The target is a DNA-binding helix-turn-helix protein from Bacillota, or possibly one domain of it.

Target sequence: MYFYQRIRDLREDNDLSQQKVADYPEVTRQQYQLYECGKREMPMHLFIKLADFYKVSLDYLAGRRLHRKDSHS

Starting nanobody, numbered sequentially along the chain: QVQLVESGGGSVQAGGSLRLSCAASGNLSSINGMGWFRQAPGKEREGVAALLTGPGITYYADSVKGRFTVSLDNAKNTVYLQMNSLKPEDTALYYCAAKDYLRGGRMLPPESYAYWGQGTQVTVSA

This is the structural model for those sequences.
Amino acid sequence: MYFYQRIRDLREDNDLSQQKVADYPEVTRQQYQLYECGKREMPMHLFIKLADFYKVSLDYLAGRRLHRKDSHS
Amino acid sequence: QVQLVESGGGSVQAGGSLRLSCAASGNLSSINGMGWFRQAPGKEREGVAALLTGPGITYYADSVKGRFTVSLDNAKNTVYLQMNSLKPEDTALYYCAAKDYLRGGRMLPPESYAYWGQGTQVTVSA
Repeated sequence: MYFYQRIRDLREDNDLSQQKVADYPEVTRQQYQLYECGKREMPMHLFIKLADFYKVSLDYLAGRRLHRKDSHS
Repeated sequence: QVQLVESGGGSVQAGGSLRLSCAASGNLSSINGMGWFRQAPGKEREGVAALLTGPGITYYADSVKGRFTVSLDNAKNTVYLQMNSLKPEDTALYYCAAKDYLRGGRMLPPESYAYWGQGTQVTVSA
């Protein structure tokens, strides 16, 4: 799913290990890996915790359309 | 659309301490990182310290680890740089910068940061 790739990309972009991100929702790194790669469906409460962790919108984290618009218009 | 105002610079003798402040204002909705950078005469701007504003995770250049501490006051949207055990080599113009998560980028490279303050001078005499 596209939003799992967004989650992985966001973690790597912020120079974070899987262990560091997993510590916030208090899951094991192995469990986090399964969620991040899409082998286990991420519960909504975990998804919300990740959005809170990164301080990003749920729409952005879910991989819904990019929000940047031309400043000229 | 993001304004950053640094303060706290000045002159100090080697071994001394200074605390820099950076107040952020404006539309911070896409800002999830704050950082401190410095530029000495004749050198390129370099990352000093940064943090992710959500989890408070911090990043430091090797040259300042153990001496500098970056922190955030969420209520005031103000990031601080506590600089201890200052050395003459720390003399530089120090900048505050904000990272926009819509654009991405690593935490310490200055090219990752979209918004910049005017800078505050820190001078450390031997």

Nothing was tested at the bench, so all structures and effects on binding are a model's predictions.

The first mutant combined K to R at position 99 with L to Y at position 102, both in CDR3, and computed binding went down. In the starting design, K99 had grazed the target's D13 and N14, while L102 rested against its Y60. The mutant could not be placed reliably, so the start remained the reference.

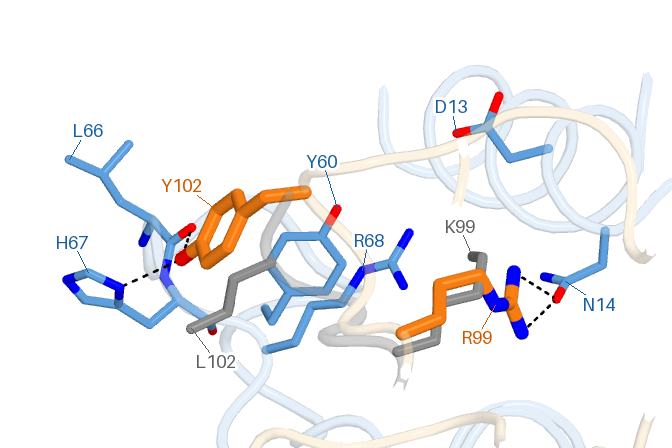
Positions 99 (K to R) and 102 (L to Y) near target D13, N14 and Y60, with old side chains gray, new ones orange and target residues blue. The close-ups each come from a single predicted structure, whose polar contacts are dashed; some don't hold up in repeat predictions, and the text doesn't count them.

On its own, K to R at position 99 was also predicted to be deleterious. Arginine keeps the positive charge but has a broader tip, which may have fitted poorly beside the target's D13, although no dependable pose emerged to show this.

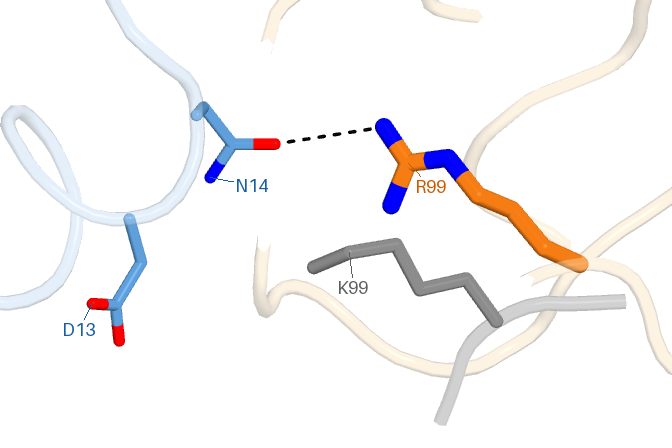
K to R at position 99, beside target D13 and N14.

Pairing L to Y at position 102 with S to G at position 112 was predicted to boost binding. Where leucine had reached only the target's Y60, the larger aromatic ring also met R65, L66, H67 and R68. Position 112, also in CDR3, made no lasting contact either way, so the tyrosine was the likelier contributor, though it was never tested alone. This mutant became the reference.

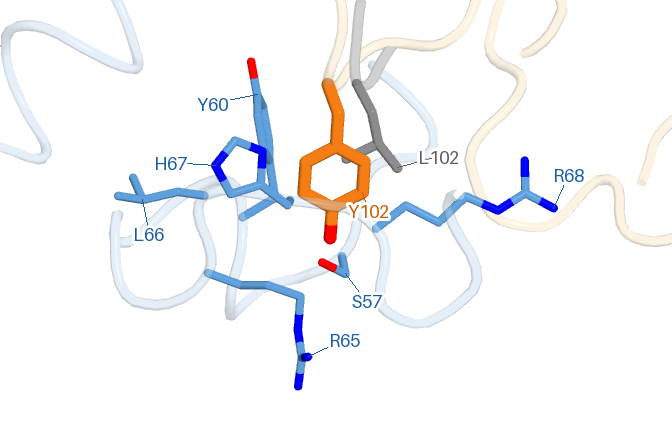
L to Y at position 102, with target S57, Y60 and R65 through R68.

With I to D at position 57 in CDR2 and Y to H at position 115 in CDR3, computed binding fell. The aspartate kept isoleucine's contacts with the target's L16 and K20 and added a salt bridge to K20. However, histidine lost the hydrogen bond Y115 had made to target R68, and the binder's Y102 slipped off R65 and L66. Those losses may have outweighed the new charge pair.

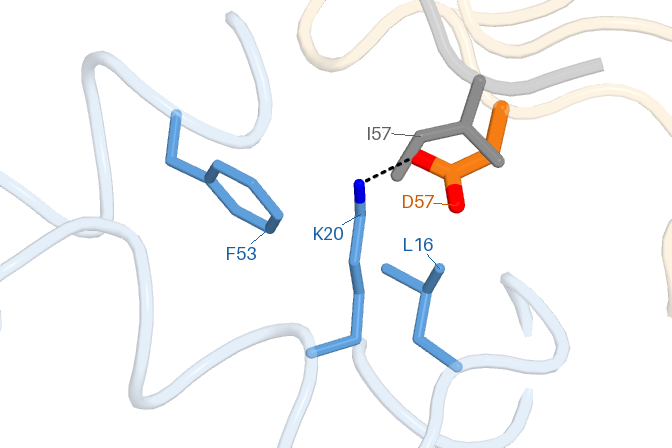
I to D at position 57, near target L16, K20 and F53.

A mutant carrying Y to S at position 59 in CDR2 and G to L at position 105 in CDR3 was far less likely to bind, by the model. Y59 had hydrogen-bonded to the backbone of target N14 and leaned on D15, while G105 bonded to D13 through its own backbone. No credible complex was found. Serine may have been too short, or leucine too bulky.

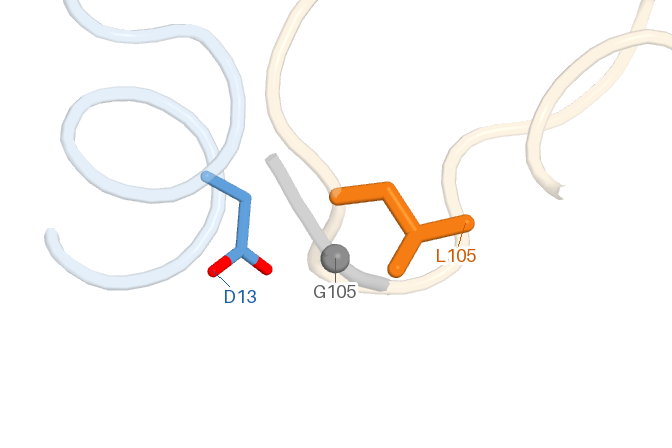
G to L at position 105, next to target D13.

Substituting G to V at position 54 and Y to R at position 59, both in CDR2, sent computed binding sharply down. G54 had just brushed the target's F53 and K55, perhaps leaving little room for valine, and arginine removed the ring that lay against target D15. Lacking a trustworthy pose, the model could not separate these effects.

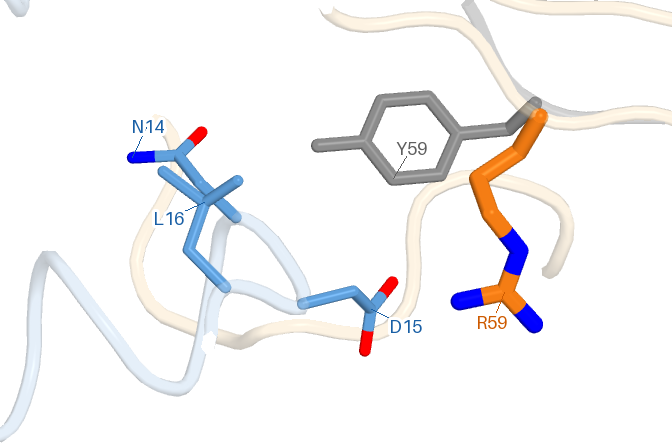
Y to R at position 59, overlaid on the earlier pose near target N14, D15 and L16.

I to Y at position 31 in CDR1 was predicted to diminish binding greatly. The isoleucine had no persistent contact with the target and the mutant's placement was uncertain, so the contacts did not explain the drop.

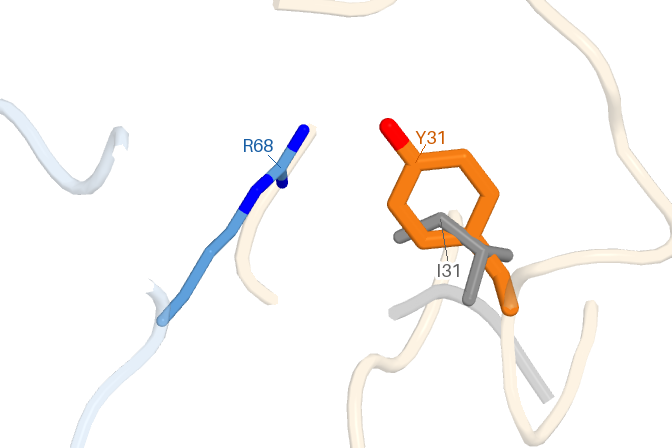
I to Y at position 31, overlaid on the earlier pose with target R68.

Next came Y to F at position 101 and Y to R at position 102, and computed binding declined. In CDR3, F101 still lay against the target's V56 and Y60 but, having no hydroxyl, lost the hydrogen bond to the S57 backbone. R102 kept only Y60, giving up R65 through R68, a stretch whose arginines might repel another positive charge.

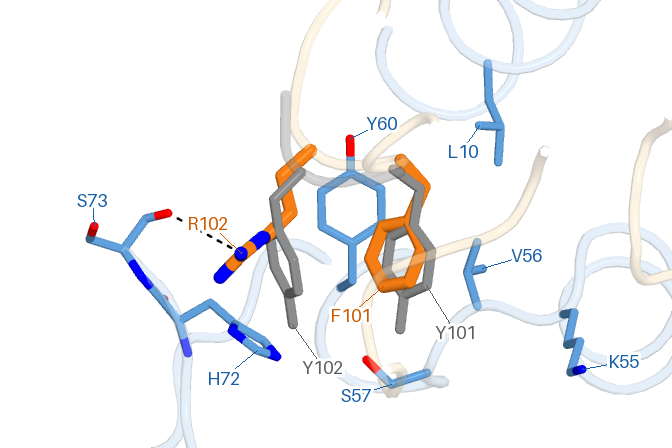
Y to F at position 101 and Y to R at position 102, with target residues including V56, S57 and Y60.

R to W at position 106 in CDR3 was predicted to be strongly deleterious. The arginine had lain along the target's acidic E12, D13 and D15, hydrogen-bonding to the E12 backbone and forming a salt bridge with D15. Tryptophan cannot supply that charge, which may be why the model found no convincing arrangement.

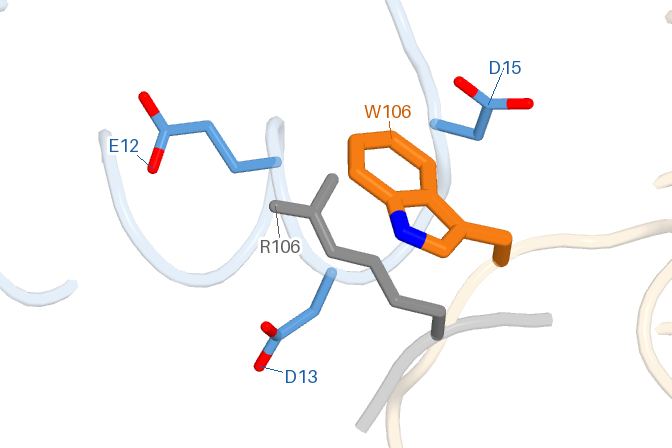
R to W at position 106, beside target E12, D13 and D15.

Computed binding dropped steeply for L to T at position 52 together with G to F at position 105. L52, in CDR2, had nestled against the target's N14 and L16, and threonine offers less hydrophobic surface. Phenylalanine may also have crowded the spot where the glycine backbone met target D13. The mutant's pose was too uncertain to tell.

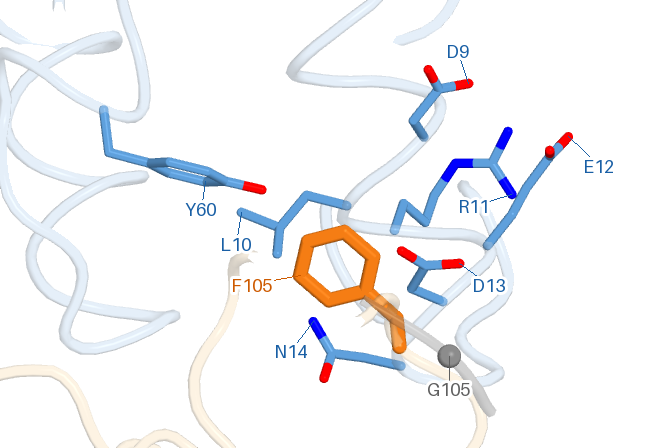
G to F at position 105, overlaid on the earlier pose with target D9 through N14 and Y60.

G to V at position 104 plus R to K at position 106 left the nanobody much less likely to bind, by the model, and without a reliable pose. G104 had only skimmed the target's D13. Lysine preserved the charge at 106 but not arginine's flat, multipronged hydrogen-bonding group. That could have mattered, as could valine restricting the CDR3 loop.

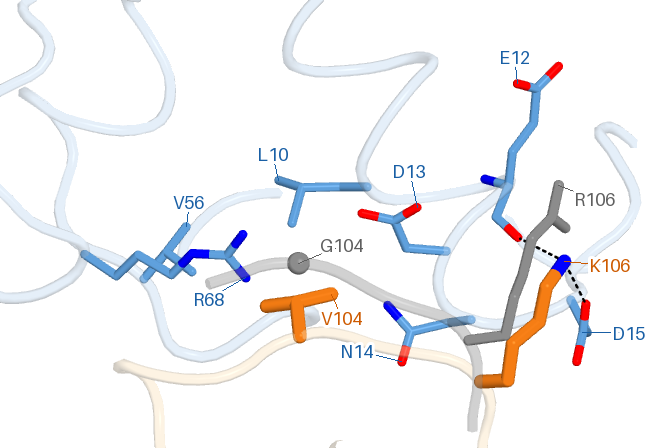
G to V at position 104 and R to K at position 106, near target residues including E12, D13 and D15.

Combining I to Y at position 31 with K to R at position 99 was predicted to be beneficial, and gave the new reference. The nanobody shifted on the target: R99 hydrogen-bonded to the D13 backbone, which lysine had merely grazed, and Y31 lightly touched K55. The binder's S29 and N32 gained hydrogen bonds to target K55 and N14. Its Y101 picked up L10 but lost bonds to S57 and Y60, and its Y102 left L66.

Each substitution had lowered computed binding alone, though R99 was tested singly only in the starting design. The gain may have depended on the shifted pose that the pair produced.

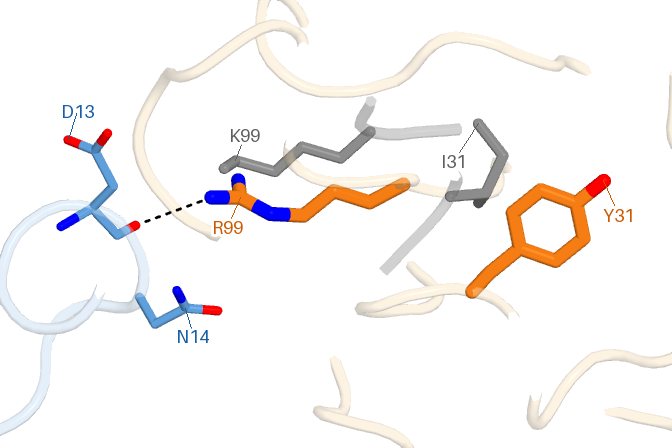
I to Y at position 31 and K to R at position 99, with target D13 and N14.

After M to V at position 107 in CDR3, computed binding rose, and this substitution was carried forward too. Methionine had touched the target's N14 and D15, with a backbone hydrogen bond to D15; valine touched only N14. The binder's Y59 also lost D15, and its R99 came near the like-charged target R68. In exchange, the backbones of binder Y102 and G105 bonded to target K69 and R68, suggesting that the smaller, branched residue helped by letting the loop resettle.

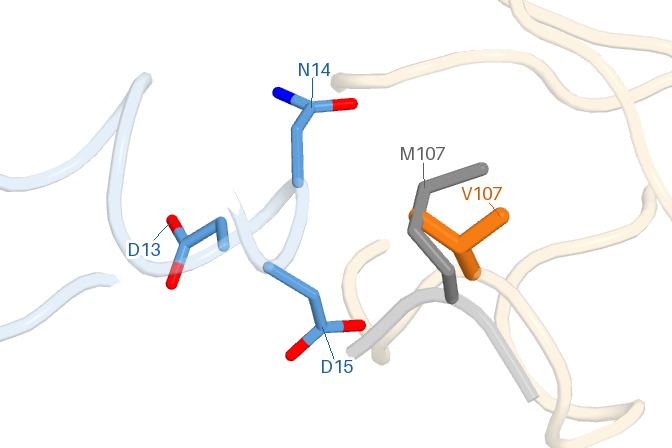
M to V at position 107, near target D13, N14 and D15.

G to W at position 54 with R to K at position 106 was predicted to diminish binding severely. G54 had sat at the edge of the target's D52, F53 and K55, while R106 now formed salt bridges with both D13 and D15. The model could not dock the mutant with any certainty. Crowding by tryptophan and poorer bridging by lysine were both plausible causes.

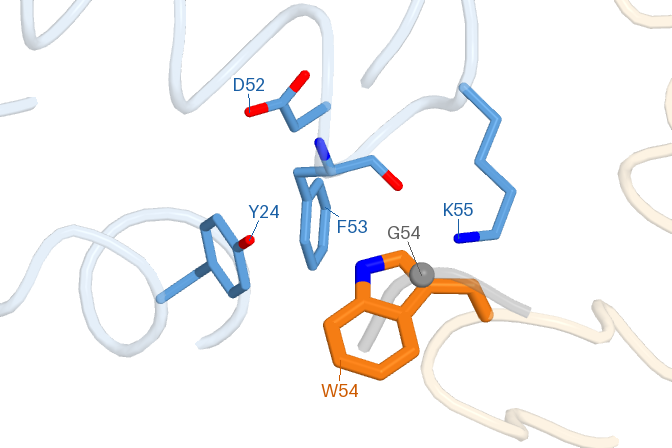
G to W at position 54, near target Y24, D52, F53 and K55.

S to D at position 29 in CDR1 brought a large fall in computed binding. Serine had bonded to the target's K55 through its backbone. An acid near a lysine might seem attractive, but no well-defined complex resulted, perhaps because aspartate disturbed the loop's shape.

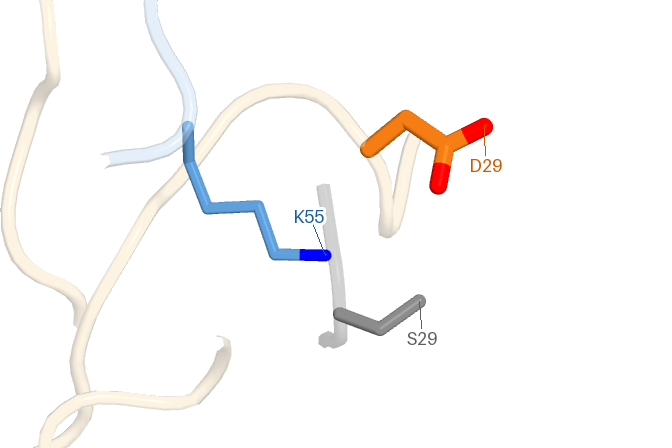
S to D at position 29, overlaid on the earlier pose beside target K55.

L to P at position 52 was predicted to be highly deleterious, leaving no believable pose. As with threonine, the leucine that covered the target's N14 and L16 was gone, and proline may additionally have distorted the CDR2 backbone.

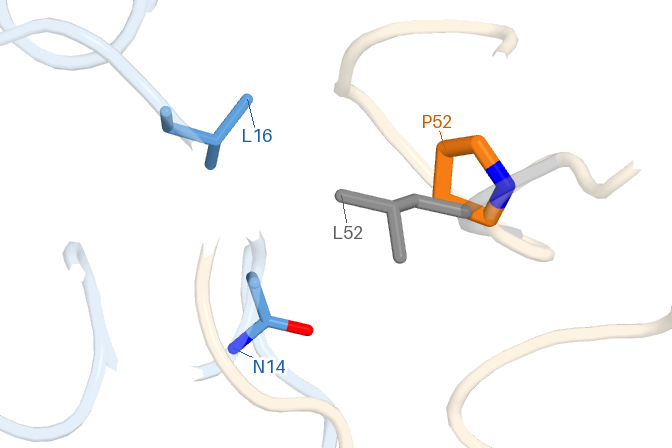
L to P at position 52, overlaid on the earlier pose near target N14 and L16.

The best design carried I to Y at position 31, K to R at position 99, L to Y at position 102, M to V at position 107 and S to G at position 112. It was far more likely to bind than the start, by the model, although its interface was predicted with only moderate confidence.

Final sequence: QVQLVESGGGSVQAGGSLRLSCAASGNLSSYNGMGWFRQAPGKEREGVAALLTGPGITYYADSVKGRFTVSLDNAKNTVYLQMNSLKPEDTALYYCAARDYYRGGRVLPPEGYAYWGQGTQVTVSA

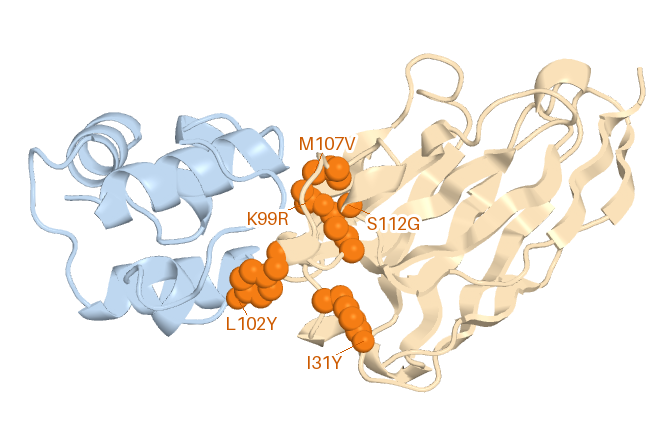
The final complex, with the target pale blue, the binder pale orange and side chains that differ from the start as orange spheres.

Against this target, the predictions favored a binder that engaged both the acidic stretch around D13 and D15 and the surface around V56, Y60 and R65. For the acidic stretch, they favored arginine at binder position 106 for salt bridges, a compact valine at 107 and, alongside Y31, arginine at 99 for hydrogen bonds. For the other surface, they favored tyrosines at 101 and 102, whose rings provided packing and whose hydroxyls could hydrogen-bond. In CDR2, hydrophobic L52, P55 and I57 covered the target's L16, K20 and F53, while Y59 bonded to N14. In CDR1, S29 and N32 added hydrogen bonds to target K55, Y54 and N14.

The predictions argued against tryptophan at binder position 106, proline at 52 and aspartate at 29. Replacing Y59, the glycines at 54, 104 and 105, or R106 with lysine also looked risky, though those substitutions were only tested in pairs. Context mattered as well, since two substitutions that lowered computed binding separately raised it together.